Editing a nanobody against an S4 domain protein

The starting design is a 123-residue nanobody that meets its target, an RNA-binding S4 domain-containing protein from the FCB group, mainly through CDR3.

Target: MMRLDLYLKRCCLTKQRSEAKRACDNGIVEVDGQTAKAGRPVKVGQRLSISFLDQYLEVEITGLPMRNVSKTDARTYYEILRDDEREATDF

Starting design: QVQLVESGGGLAKPGGSLRLSCVATGTSYSMDDVGWYRQAPGKDRELVAEITESGKANYADSVKGRFTISRDDAKNAVYLQMSDLKSEDTAVYYCNIGFNKRIGYILLGLHYWGQGTRVTVSS

Folding the sequences together gives this model.
């Protein structure tokens, strides 16, 4: 089991672990459709999304980097499912 | 959405040359680090060459002096010039292009994979 913020950092999706924690604290990160805090355990097969206004990213977790890995290897631990601008819905 | 289109693969004889191209479309983001990987039958995918956002290139030992990676940021393109090809260079070659994406105040580094282009080197 790996913390969400550590996963984001080790996969080089965020530059720093504090950036990953800030994203989770701001409520813009979901795991399998549910808002997730930085300490949320993640596992292979889950879908992680990051969204703010009209920006949206969704990835599938394909592996867990159990230690620091090179930037080259970090790219193998997720698959991008969707990366687009999402139209804001009316309130 | 980002789409990567690879081209330039095919058949070559030992000592020959090929030039691989990979062009990204569907994004206004700038490229971060970019590279080429390859996977031969029965082997793990390996890094062949990468070139950083600052222009620094790194190569696998097996291709140093024979392959040259380059990038064209205006076209969102990356290239691999392959020279002095050997049978052990036979593999499917995948481009990997990173993009910087900002969502809110968070800067993300997103890496996309191409579908692969086959290179076969045989006498």

Every structure and binding effect here is a computational prediction, not a measurement. Numbering runs sequentially along each chain, without an antibody scheme. Target residues are labelled as such; all others are the binder's.

CDR3 lays hydrophobic side chains against target A23, I50, F52 and L57, while acidic CDR1 residues pair with target K15, K71 and R75. Each variant is built on and compared with the incumbent, the best design so far.

1. Q: In CDR3, L110 packs against target L57. Should we expect L110->F to leave binding intact, or change it? A: Change it, much for the worse, in the prediction. No reliable pose emerges; the rigid ring may be too bulky here.

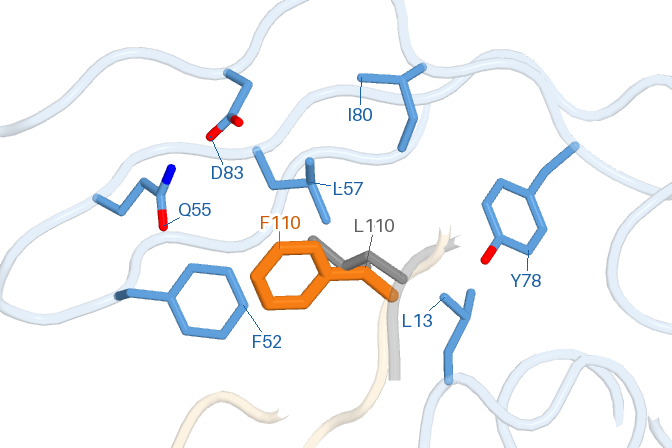
L110->F near target L13, L57 and I80, with the old side chain gray, the new one orange and target residues blue. Only one of the repeated predictions is pictured each time, with dashes for its possible hydrogen bonds; the description keeps to bonds found in a majority of the models.

2. Q: G109 in CDR3 hydrogen-bonds to target L13, backbone to backbone. After G109->K, is the binder predicted to attach better? A: No, far less well, and its placement becomes uncertain. Lysine probably brings unwelcome positive charge close to target K15 and K71.

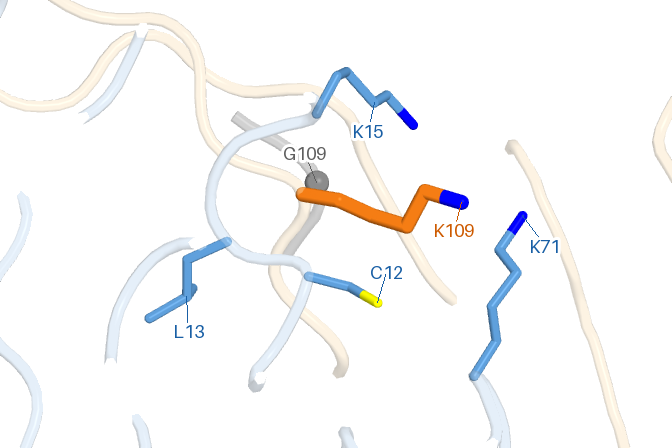
G109->K laid onto the earlier pose, with target L13, K15 and K71.

3. Q: E50 in CDR2 grazes target T72 and R75, and L107 in CDR3 grazes target L13, T14 and K15. With E50->R and L107->Y, is predicted binding stronger or weaker? A: Much weaker, with no dependable pose. Arginine could repel target R75, but the edits cannot be separated.

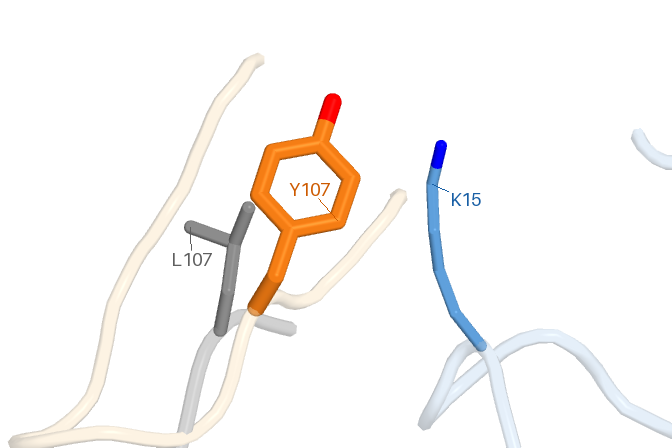
L107->Y beside target K15.

4. Q: Y29 in CDR1 brushes target Q55 and D83; in CDR3, N96 brushes target R75 and L108 packs against target I50. Is the variant with Y29->R, N96->D and L108->D expected to bind worse? A: Yes, far worse, without a settled pose. Putting aspartate against hydrophobic target I50 is one plausible cause.

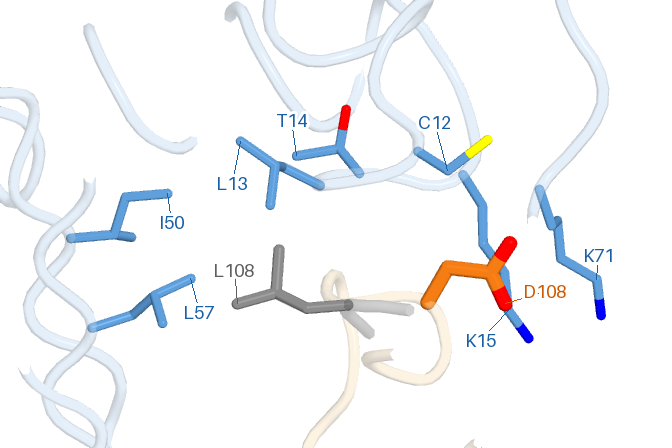
L108->D with target L13, I50 and L57.

5. Q: Y29, E50 and N96 all touch the target only lightly. Is predicted binding improved by Y29->W, E50->Y and N96->Q? A: It appears not; it worsens sharply, and the pose is unreliable. Each side chain grows, so crowding is possible, though the contacts single out no cause.

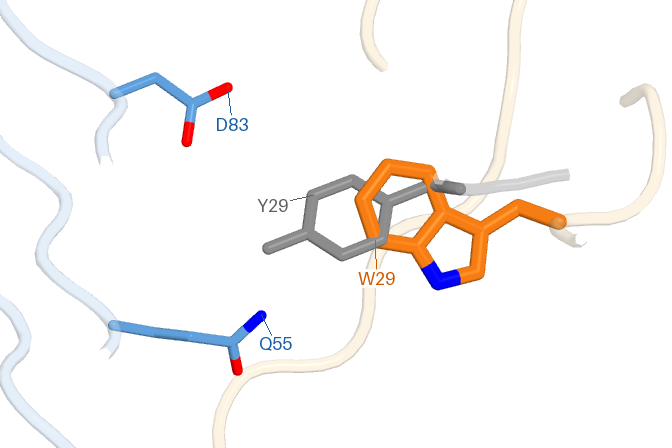
Y29->W near target Q55 and D83.

6. Q: In CDR3, H111 packs against target R75 and hydrogen-bonds to it and to target Y78. Y112 rests on target I80 and D83, hydrogen-bonding to the latter. With H111->E and Y112->K, is modelled binding tighter or looser? A: Far looser, with no trustworthy pose. The new charges look complementary, but may not make up for losing the rings.

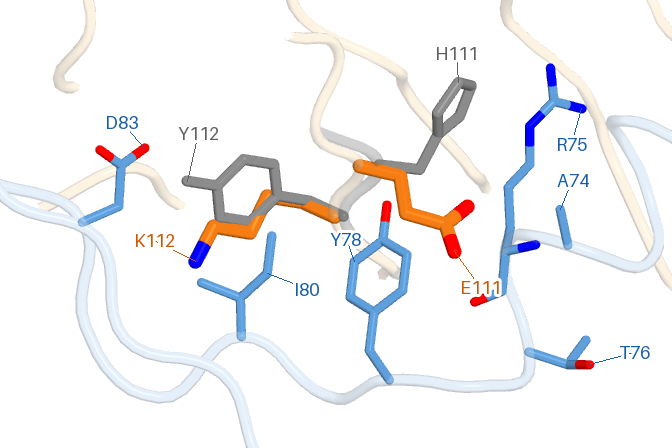
H111->E and Y112->K laid onto the earlier pose, with target R75, Y78, I80 and D83.

7. Q: L107 skims target L13, T14 and K15. Should we expect L107->G to change binding? A: No, the prediction leaves it about intact, and the incumbent stays. Glycine skims the same residues and target E19, while L110 gains packing against target Y78 and I80. The leucine side chain seems dispensable.

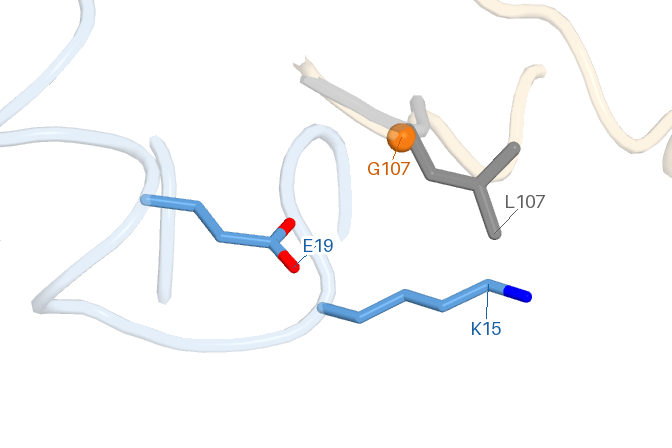
L107->G near target K15 and E19.

8. Q: H111 engages target R75 with its ring and target Y78 with its backbone. After H111->Y, is attachment predicted to be better? A: No, it is poorer. Tyrosine keeps the packing and backbone bond, but hydrogen-bonds to target K71 instead of target R75. Histidine's bond may matter more, despite new contacts from D32 and N96.

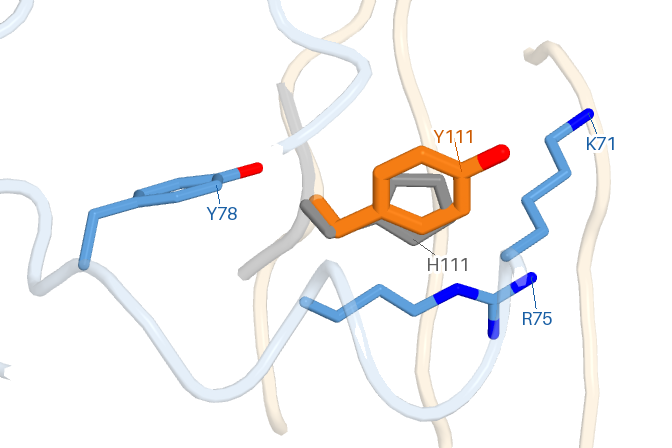
H111->Y with target K71, R75 and Y78.

9. Q: K101 in CDR3 forms a salt bridge with target D83, L108 lies against target I50, and H111 against target R75. With K101->W, L108->Y and H111->W, is computed binding stronger or weaker? A: Much weaker, and no clear pose survives. Added bulk and the removal of lysine's charge could both contribute.

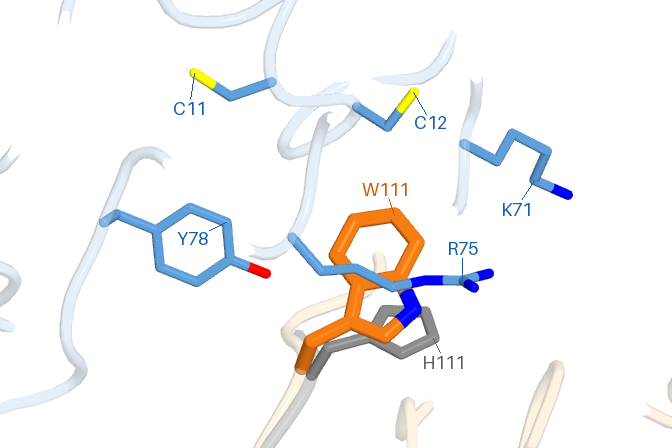
H111->W laid onto the earlier pose, with target K71, R75 and Y78.

10. Q: D33 in CDR1 forms salt bridges with target K71 and R75. Is the D33->R variant expected to bind worse? A: Yes, far worse, with no reliable placement. Reversing the charge likely turns attraction into repulsion.

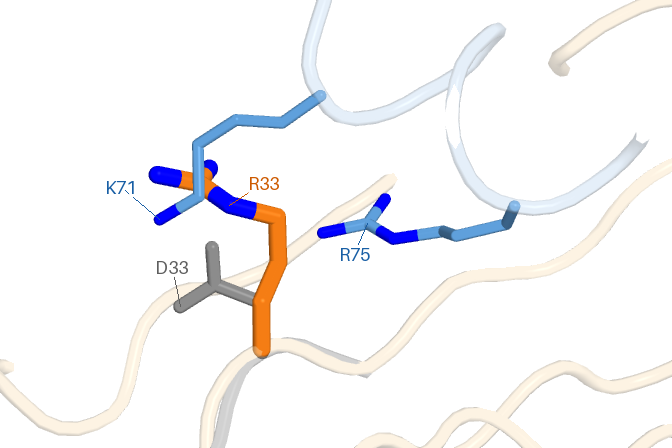
D33->R laid onto the earlier pose, with target K71 and R75.

11. Q: G109 holds target L13 through its backbone. Is predicted binding improved by G109->S? A: It appears not; little changes, and the edit is dropped. Serine keeps the backbone bond, suggesting that a small neutral side chain fits.

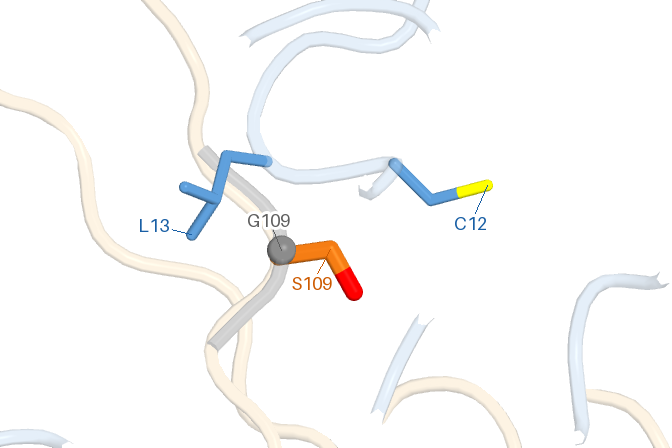
G109->S beside target C12 and L13.

12. Q: L110 sits against target L57. Is the L110->T variant modelled to bind more tightly or more loosely? A: More loosely, and its pose is uncertain. Threonine is shorter and more polar; taken with the phenylalanine result, this suggests a site suited to leucine's size and shape.

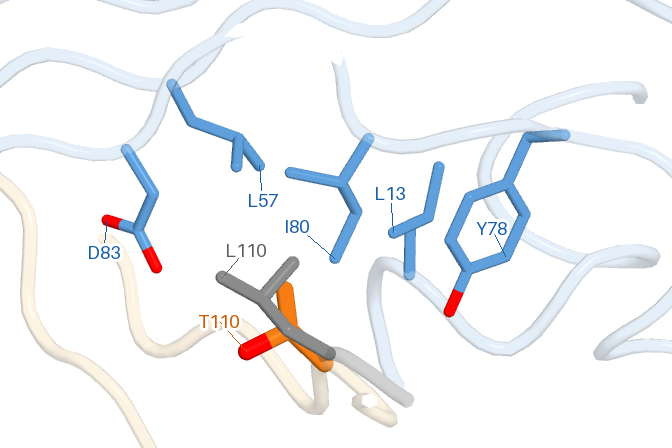
L110->T with target L57, Y78 and I80.

13. Q: G104 in CDR3 just reaches target F52, and L107 skims target L13, T14 and K15. Should we expect G104->A with L107->M to change binding? A: Yes, the prediction improves, making this the incumbent. Alanine packs against target F52, methionine stays peripheral, and framework W113 gains packing on target R75 and T76. The added methyl plausibly fills a small gap, though neither edit is tested alone.

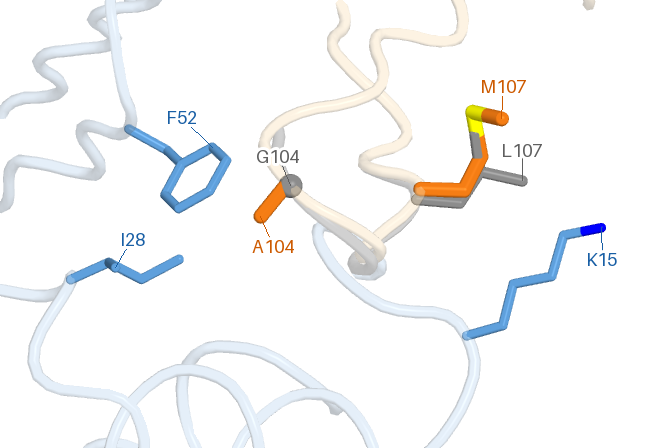
G104->A and L107->M with target K15, I28 and F52.

14. Q: R102 in CDR3 hydrogen-bonds to target Q55 through its backbone. After R102->L, is the binder predicted to attach better? A: Yes, and the edit is carried forward. The backbone bond persists while some contacts elsewhere disappear, including I103 with target I50, so the contacts do not explain the gain.

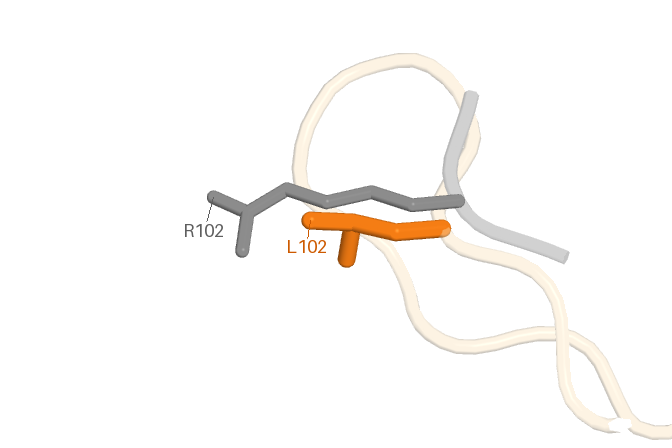
R102->L, with no target residue close enough to draw.

15. Q: I106 in CDR3 packs against target A23, and L110 now against target L57 and I80. With I106->L and L110->K, is predicted binding stronger or weaker? A: Much weaker, with no convincing pose. A charge in that hydrophobic site is the likelier cause, but I106->L may contribute.

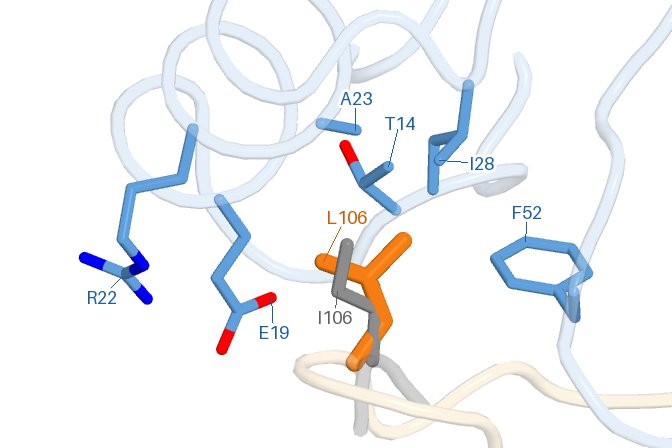
I106->L with target R22, A23 and I28.

16. Q: Y112 packs against target I80 and D83 and hydrogen-bonds to the latter. Is the Y112->H variant expected to bind worse? A: Yes, worse. Histidine keeps target I80 but loses target D83, perhaps through its shorter reach. New hydrogen bonds from Q1 and S28 apparently do not compensate.

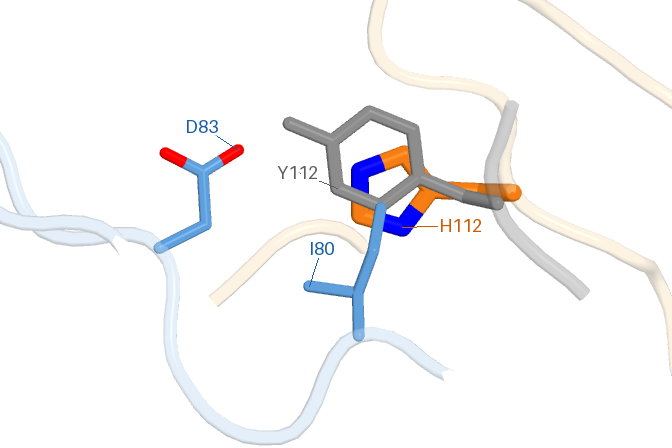
Y112->H beside target I80 and D83.

17. Q: A104 rests on target F52. Is predicted binding improved by A104->V? A: It appears not; it worsens. Valine still touches that ring, and I103 and L108 gain packing on target I50, so lost contact is no explanation. The branched side chain may strain the loop.

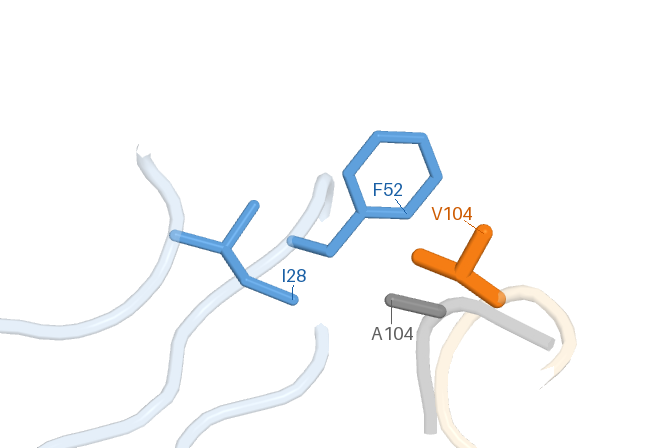
A104->V with target I28 and F52.

18. Q: Y29 now has no steady contact, G109's backbone bonds to target L13 and Y78, and Y112 engages target I80 and D83. With Y29->R, G109->E and Y112->H, is modelled binding tighter or looser? A: Tighter, and this becomes the incumbent. R29 forms a salt bridge with target D83 and E109 with target K71. E109 retains the bond to target L13 but not to target Y78, and H112 here keeps tyrosine's contacts. Since Y112->H alone hurts, the salt bridges probably drive the gain, though neither is isolated.

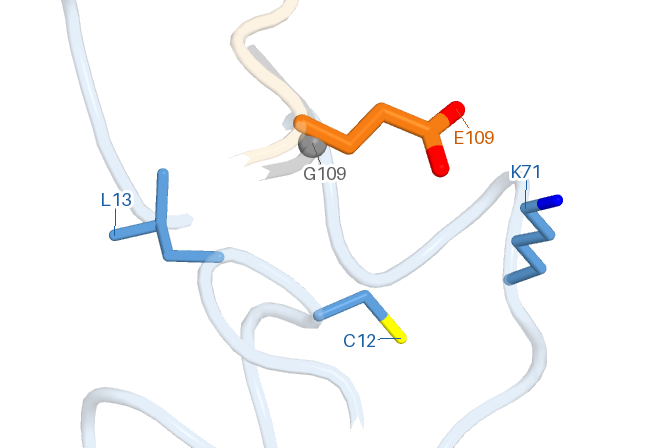
G109->E with target C12, L13 and K71.

19. Q: D32 in CDR1 and K56 in CDR2 have no steady contact, while H112 engages target I80 and D83. Should we expect D32->L, K56->T and H112->Y to change binding? A: No, it is predicted to be about the same, so the incumbent stays. L32 and T56 make no lasting contact and tyrosine matches histidine's contacts, suggesting that either ring serves in this setting.

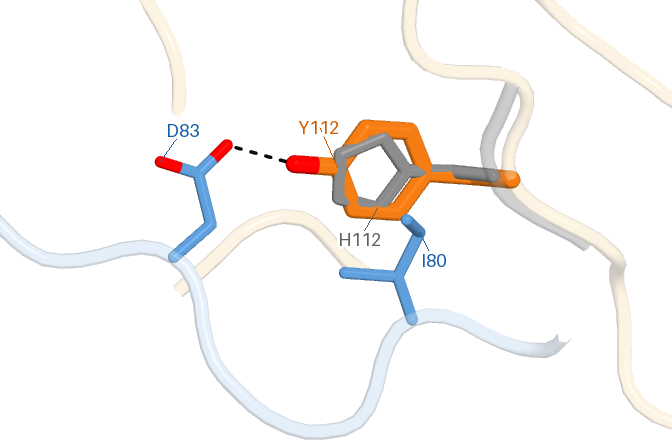
H112->Y beside target I80 and D83.

The best design is variant 18, carrying Y29->R, R102->L, G104->A, L107->M, G109->E and Y112->H. It has a confidently modelled interface and is predicted to bind far better than the start.

Final design: QVQLVESGGGLAKPGGSLRLSCVATGTSRSMDDVGWYRQAPGKDRELVAEITESGKANYADSVKGRFTISRDDAKNAVYLQMSDLKSEDTAVYYCNIGFNKLIAYIMLELHHWGQGTRVTVSS

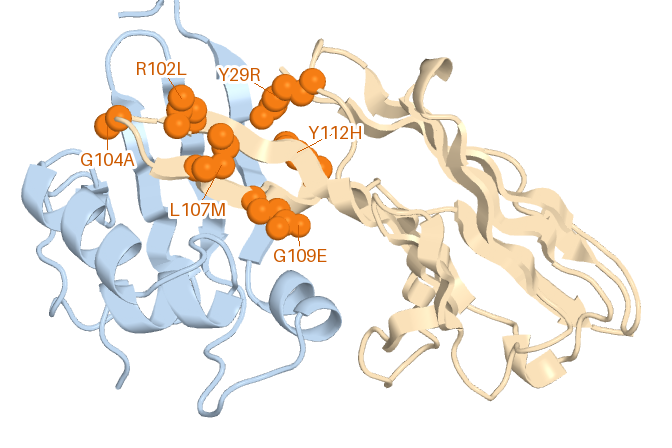
The final complex, with the target pale blue, the binder pale orange and side chains that differ from the start as orange spheres.

What does this target want? The predictions favor matched charges on either side of a closely fitted hydrophobic patch. Target K71 and R75 suit acidic partners, here D33, E50 and E109, with histidine at 111 packing and hydrogen-bonding against target R75. Target D83 suits basic R29 and K101, plus tyrosine or, in the final setting, histidine at 112.

In the hydrophobic patch, the predictions favor leucine at 110 against target L57 and I80, and a small alanine at 104 against target F52. I103 and I106 add packing, though neither is tested alone. Leucine at 102 is favored for unclear reasons, while 107 tolerates glycine or methionine. The predictions argue against positive charge at 33 or 109, tyrosine at 111, valine at 104, and bulkier or more polar replacements at 110.